Interviewer: The target is bacterial endoribonuclease YbeY: MVRKIAKETLNALGSPDGELSICLVNDREITELNQKYLHRSHPTDVLAFSMREGAFSEINPQLLGDVVISVETAKRQAEEKGHSLAEEVCILLIHGILHLFGYNHETPTSDAKTMRKKEKELFRLMREKLIFPKK

The starting nanobody, numbered sequentially along its chain, is: EVQLVESGGGVVQPGGSLRLSCAASGSVFRISTLAWYRQAPGKQRELVALITILGRILSADSVKGRFTISRVNAKDTVYLQMNSLRPEDTALYYCYMLVNVNNQLDDYWGQGTLVTVSS

In silico complex, binder last:
Amino acid sequence: MVRKIAKETLNALGSPDGELSICLVNDREITELNQKYLHRSHPTDVLAFSMREGAFSEINPQLLGDVVISVETAKRQAEEKGHSLAEEVCILLIHGILHLFGYNHETPTSDAKTMRKKEKELFRLMREKLIFPKK
Amino acid sequence: EVQLVESGGGVVQPGGSLRLSCAASGSVFRISTLAWYRQAPGKQRELVALITILGRILSADSVKGRFTISRVNAKDTVYLQMNSLRPEDTALYYCYMLVNVNNQLDDYWGQGTLVTVSS
């Protein structure tokens, strides 16, 4: 399922040959990464490690980067929002992939609004194309 | 402050082996993609190999099967094992570290370590 979501998301973004790695981890693992880099002590839901910038961008534009998702945080968010776990993982994966493409939600409000709009569009598309398990 | 210190370069005969090391400081190693680049005299700097945070490896075609990149997070160190060395591998080898998390980019280059392959 995660592989299908990633493939369809890349297709919708015009990069069907894009390469990325996805890792599902627990809260402890993602907190360690987030705390050391972002100086935050709380679990986060997703981290994206882009390779589309810096020296690597000149060598292989298809190599997008890595996405790390906390399954434990995804479960809690799914329950809070009334989503299945599969739907929440899809939302988080779309979010991470958009970061790999340079979308940013932590800067001026207009950039964050653009990213949210794209997330909703892609999630709607994924629901239309994919059958999510109820659990 | 992040610093990259390469070591392991030297003079070796064709067919020989060397292992390059790059030690990082500044506690961001685990969230970085690491690479080795090289630059021969009169040539452009080129990627030799990279290894992502999740362990995905990409190597230049000219070194596939001969060079192996690896990383040991506990030591904050990335390695390049170079086997079956050829005179055309002679170059200054650079360590490169990319930290680009949720669109916040920092990158770092080492000073380089010289590899000379000659009889």
């Amino acid at each position: 399922m995660v592989r299908k979501i990633a493939k369809e998301t890349l297709n919708a973004l015009g990069s069907p040959d894009g390469e990325l790695s996805i890792c599902l981890v627990n809260d402890r693992e993602i907190t360690e990464l987030n705390q050391k880099y972002l100086h935050r002590s709380h679990p986060t839901d997703v981290l994206a490690f882009s390779m589309r910038e810096g020296a690597f961008s000149e060598i292989n534009p298809q190599l997008l980067g890595d996405v790390v998702i906390s399954v434990e945080t995804a479960k809690r968010q799914a329950e809070e929002k009334g989503h299945s776990l599969a739907e929440e993982v899809c939302i988080l994966l779309i979010h991470g992939i958009l970061h790999l493409f340079g979308y940013n939600h932590e800067t001026p409000t207009s950039d964050a609004k653009t990213m949210r709009k794209k997330e909703k569009e892609l999630f709607r598309l994924m629901r239309e194309k994919l059958i999510f398990p109820k659990k | 402050e992040v610093q990259l210190v390469e070591s392991g370069g030297g003079v070796v005969q064709p067919g020989g082996s060397l292992r390059l090391s790059c030690a990082a400081s500044g506690s961001v190693f685990r969230i970085s993609t690491l690479a080795w680049y090289r630059q021969a005299p009169g040539k452009q700097r080129e990627l030799v190999a990279l290894i992502t945070i999740l362990g995905r490896i990409l190597s230049a075609d000219s070194v596939k099967g001969r060079f192996t990149i690896s990383r040991v997070n506990a030591k904050d160190t990335v390695y390049l094992q170079m086997n079956s060395l050829r005179p055309e591998d002679t170059a200054l080898y650079y360590c490169y570290m990319l930290v680009n998390v949720n669109n916040q980019l920092d990158d770092y280059w080492g000073q380089g370590t010289l590899v000379t392959v000659s009889s």

Designer: Every structure here, and every gain, loss or tie, is computed rather than measured.

Interviewer: What happens with L58I and Y96V in the binder?

Designer: This candidate is a poorer predicted binder. In the starting design, Y96 in CDR3 hydrogen-bonds to the backbone of target A55 and rests against A55 and F56, while L58 in CDR2 only grazes target N60. The candidate has no reliable placement. Shrinking Y96 seems the likelier cause, but the pair doesn't separate them. The starting sequence remains the working design.

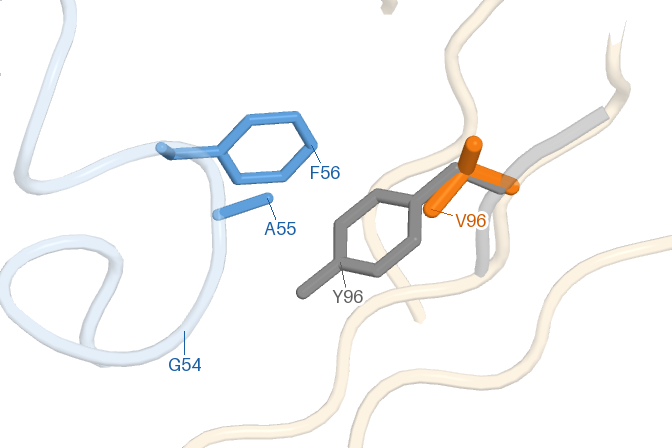
Y96V is overlaid on the earlier pose, with the old side chain gray, the new one orange and target G54, A55 and F56 blue. Dashes in these pictures mark polar contacts in a single prediction; the description keeps to bonds found in a majority of the models.

Interviewer: How about R30L with L50F?

Designer: The prediction is about level, so neither is kept. In CDR1, R30 forms a salt bridge with target E32, whereas leucine touches target L33. In CDR2, phenylalanine at 50 meets the same hydrophobic target residues as leucine: M51, F56 and L63. The binder's framework Y37 loses contact with F56. Each change could be neutral, or their effects could cancel.

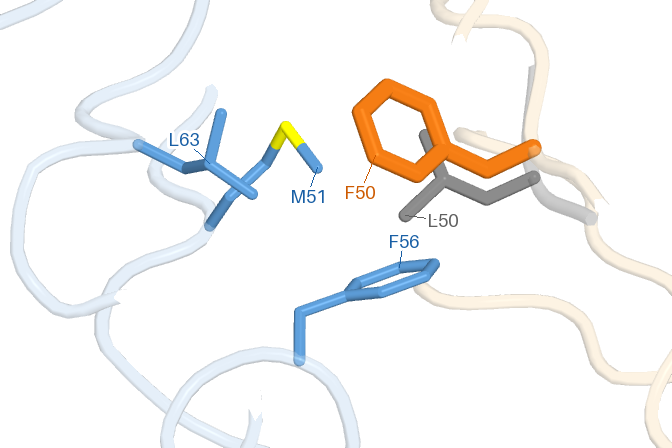
L50F is shown with target M51, F56 and L63.

Interviewer: And I31F with L105V?

Designer: That pair comes out behind in the prediction. I31 in CDR1 sits against target L33, Y37 and F49, and L105 in CDR3 lies against target E53. One side chain grows and the other shrinks, but without a dependable pose I can't say which matters.

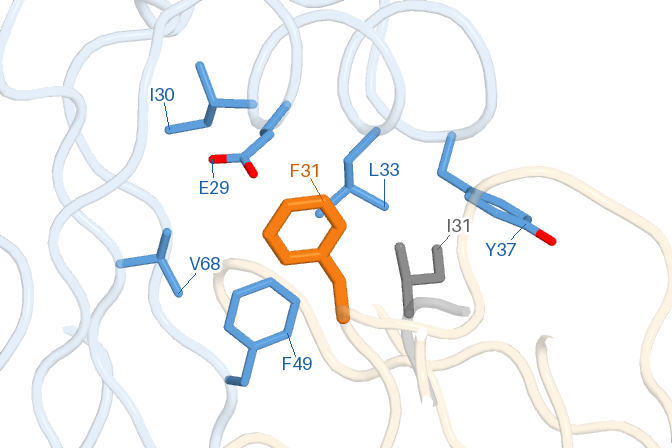
I31F appears among target residues including L33, Y37, F49 and V68.

Interviewer: What does T33W do?

Designer: It is predicted to be harmful. T33 in CDR1 contacts target M51 and F56, and with tryptophan the binder's placement becomes uncertain. Those neighbours are hydrophobic, but there is probably too little room for such a large ring system.

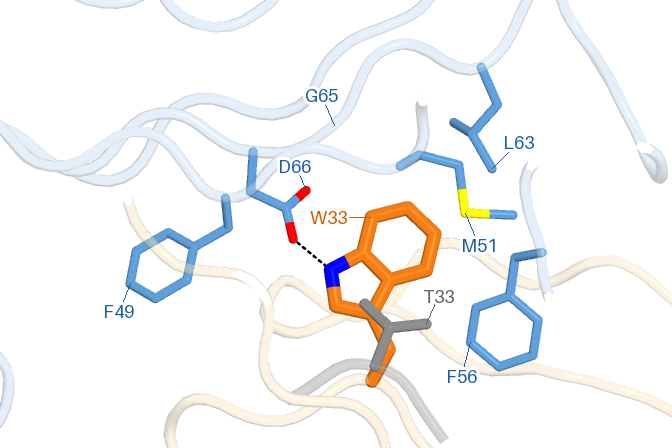
T33W is drawn with target residues including F49, M51, F56 and L63.

Interviewer: What about I31F alone?

Designer: It makes a poorer predicted binder, even with L105 intact. No convincing pose emerges to replace isoleucine's contacts with target L33, Y37 and F49. My inference is that a broad, rigid ring fits this patch badly, despite its aromatic neighbours.

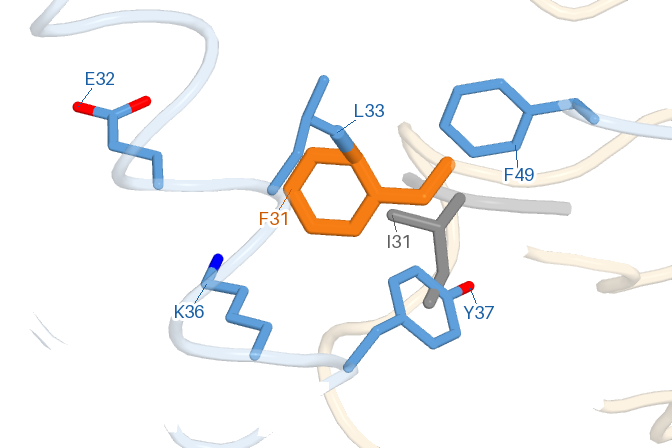
I31F is shown near target E32, L33, K36, Y37 and F49.

Interviewer: How does Y96F fare?

Designer: The prediction puts it behind the working design. Phenylalanine retains the ring that lies against target A55 and F56, but lacks the hydroxyl that bonds to A55's backbone. Its pose is unresolved, as with the valine candidate. Both lack that hydroxyl, which suggests the hydrogen bond helps seat the binder.

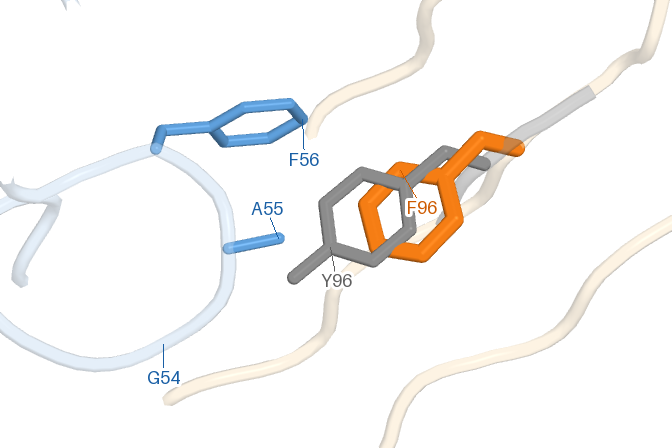
Y96F appears beside target G54, A55 and F56.

Interviewer: And L50N?

Designer: This change is predicted to be harmful, so the working design stands. Leucine covers target M51, F56 and L63, while asparagine yields no trustworthy pose. A polar amide would find few hydrogen-bond partners among those side chains. Since the candidate with phenylalanine here holds level, hydrophobic character seems to matter more than exact shape.

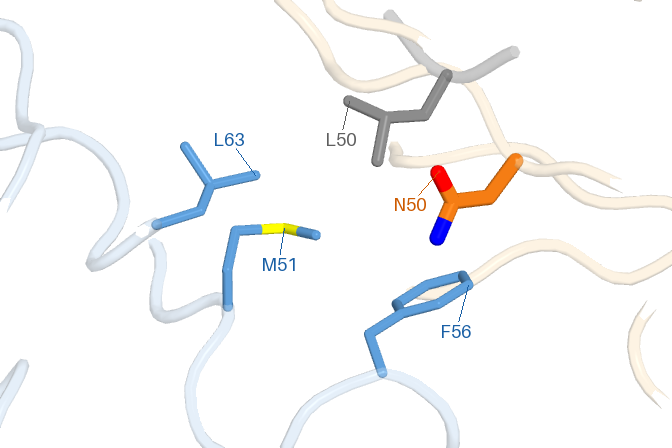
L50N is drawn with target M51, F56 and L63.

Interviewer: What comes of T52S?

Designer: A better predicted binder, which becomes the working design. Serine at this CDR2 position keeps threonine's contact with target M51 and adds a hydrogen bond to target D66. The backbone of binder L54 also bonds to D66, although binder R30 loses its salt bridge with target E32. Removing the methyl group may let the loop present its hydrogen-bond donors to the aspartate more easily.

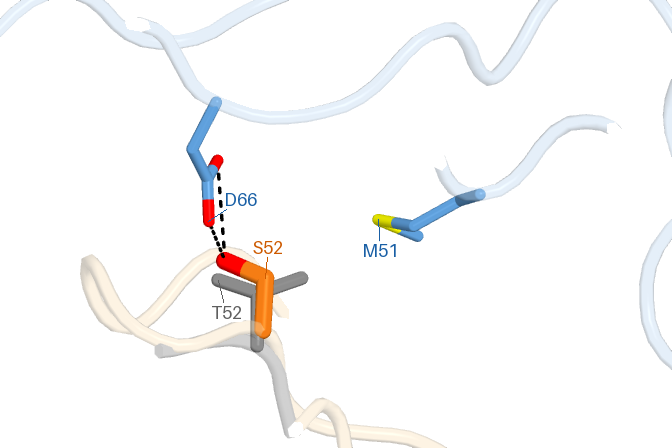
T52S is shown with target M51 and D66.

Interviewer: How about I31M together with T33A?

Designer: They come out ahead in the prediction, and both join T52S in the working design. Methionine at 31 still touches target L33, but meets N34 and Q35 instead of Y37 and F49. Alanine at 33 preserves the contacts with target M51 and F56. A flexible chain may adapt where phenylalanine cannot, and a small residue may suit the spot where tryptophan struggles. Neither change can be credited separately, though.

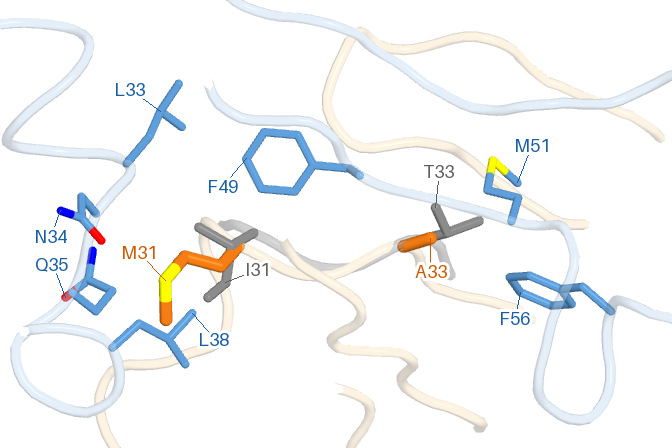
I31M and T33A appear with target residues including L33, N34, Q35, M51 and F56.

Interviewer: What about L54P and N102R?

Designer: That candidate is a far poorer predicted binder and is dropped. L54 in CDR2 lies against target S21, C23 and D66, with its backbone bonded to D66. Proline has no backbone NH to donate, and it sits against target L33, F49, D66 and V68 in a shifted pose. In CDR3, N102 bonds to target H42 and the backbone of A48 and touches H99, whereas arginine finds no lasting partner.

Binder M31 also leaves target L33, and binder A33 leaves target M51. Framework Y37 trades its bond to target A55 for contacts with F56, I59 and N60. Either change could be unseating the binder.

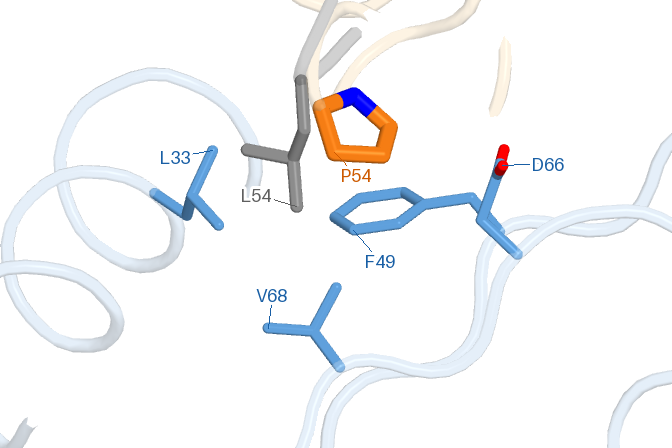
L54P is shown with target L33, F49, D66 and V68, with the old binder overlaid on the new pose.

Interviewer: And Q104R?

Designer: It is predicted to be harmless, but brings no gain and isn't kept. Q104 in CDR3 hydrogen-bonds to target E106. Arginine could in principle form a salt bridge there, yet it merely brushes target Y37 and L38. The glutamine's bond appears dispensable.

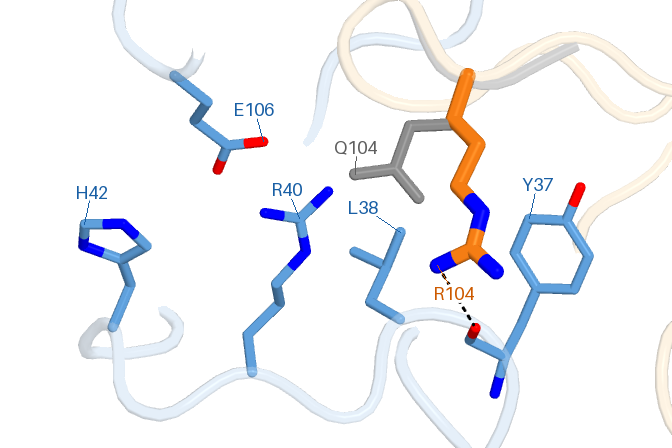
Q104R is drawn with target Y37, L38, R40, H42 and E106.

Interviewer: What does N100L do?

Designer: It falls far behind in the prediction. N100 in CDR3 lies against target S50, pairs with it backbone to backbone, and also hydrogen-bonds to that backbone and to target E53. Leucine is similar in size, but its side chain cannot form hydrogen bonds, and the candidate has no reliable pose. That polar network probably anchors the loop.

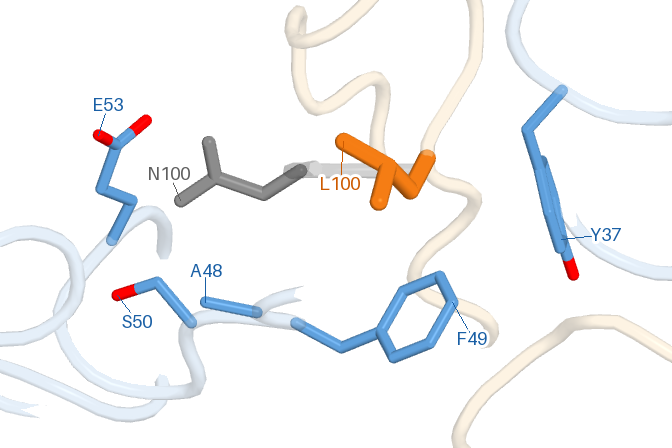
N100L appears with target Y37, A48, F49, S50 and E53.

Interviewer: How does I53V fare?

Designer: It is predicted to be helpful and enters the working design. Like isoleucine, valine at this CDR2 position touches target F49 and bonds through its backbone to target D66, so the local contacts don't explain the gain. Elsewhere, binder M31 picks up target F49 and the backbone of binder Q104 bonds to target Y37, while framework Y37 loses its bond to target A55. The smaller side chain may let the loops settle differently.

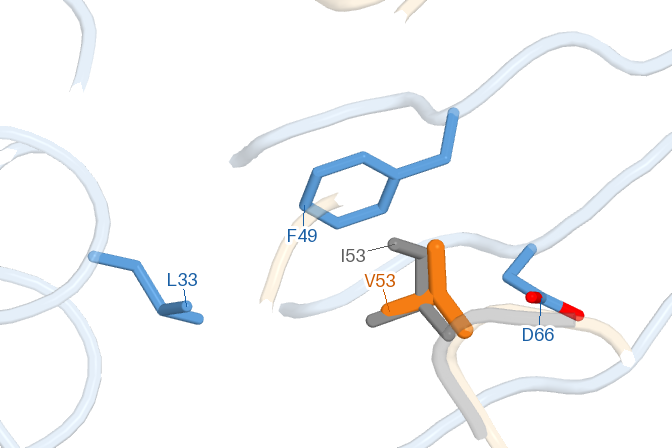
I53V is shown near target L33, F49 and D66.

Interviewer: What happens with L98F and V99H?

Designer: Together they make a much poorer predicted binder. Both sit in CDR3. L98 contacts target F56, and phenylalanine extends to M51, E53 and G54 as well. V99 rests on target Y37, but histidine holds no consistent contact. Binder N100 loses a bond to the backbone of target S50, and binder Q104 and D106 lose theirs to target Y37. The ring's wider reach apparently doesn't compensate.

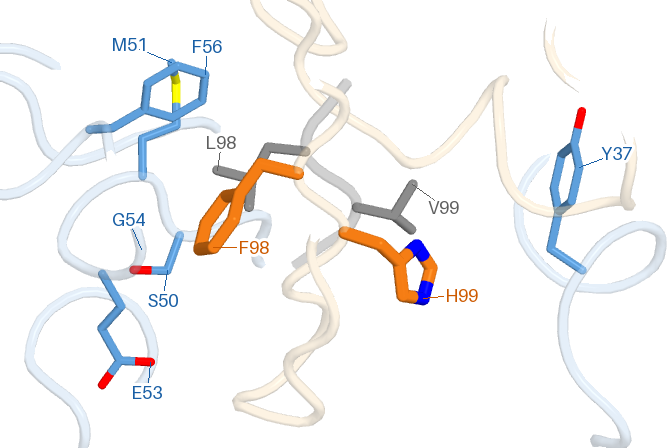
L98F and V99H are drawn with target Y37, S50, M51, E53, G54 and F56.

Interviewer: And L98F by itself?

Designer: It comes out far behind in the prediction, so it does harm without V99H. The ring keeps target F56 and adds E53, and binder R56 gains target L63. However, binder L50 loses target M51, Y96 loses its bond to target A55, and N102 loses its backbone pairing with target A48. Extra bulk at 98 probably pushes other anchors out of place.

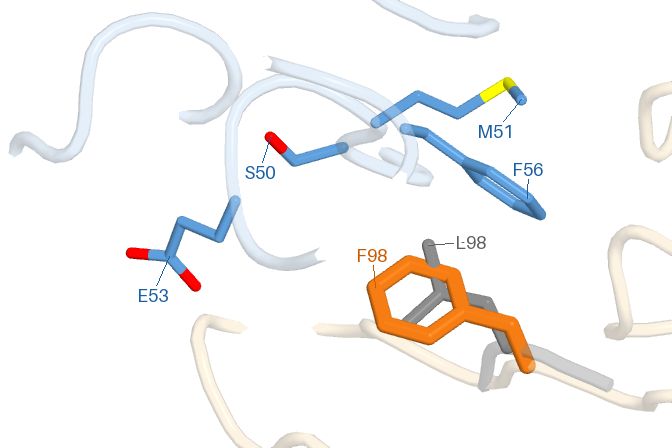
L98F appears with target S50, M51, E53 and F56.

Interviewer: Which design is best overall?

Designer: The one carrying I31M, T33A, T52S and I53V. It is a far better predicted binder than the start, with moderate confidence in its modelled interface. Its sequence is: EVQLVESGGGVVQPGGSLRLSCAASGSVFRMSALAWYRQAPGKQRELVALISVLGRILSADSVKGRFTISRVNAKDTVYLQMNSLRPEDTALYYCYMLVNVNNQLDDYWGQGTLVTVSS

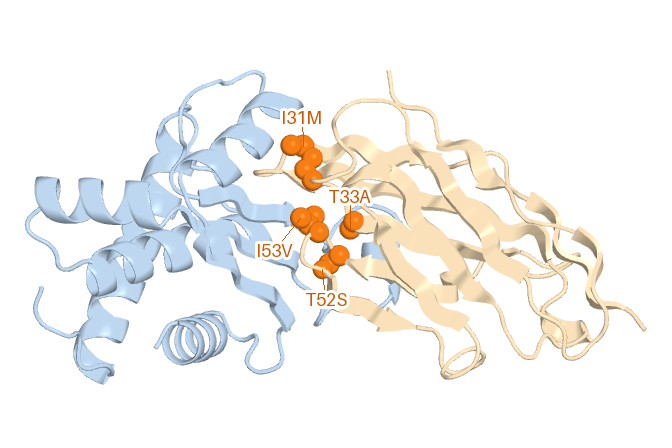
The final complex shows the target in pale blue, the binder in pale orange and the side chains changed from the start as orange spheres.

Interviewer: What does this target want from a binder?

Designer: The predictions favor modestly sized hydrophobic side chains over its nonpolar patches. Binder A33, L50 and L98 cover the surface around target M51 and F56, while binder M31, V53, V99 and V101 cover that around target Y37 and F49.

They also favor well-placed hydrogen bonds. In CDR2, a small serine at 52 and the backbones of 53 and 54 engage target D66. In CDR3, tyrosine at 96 and asparagines at 100 and 102 hold the target's backbone at A55, S50 and A48, respectively. Position 104 looks more forgiving.

They disfavor bulky aromatics at binder positions 31, 33 and 98, a polar amide at 50, and removing the hydrogen-bonding groups at 96 or 100. Proline at 54 with arginine at 102 is also a combination to avoid.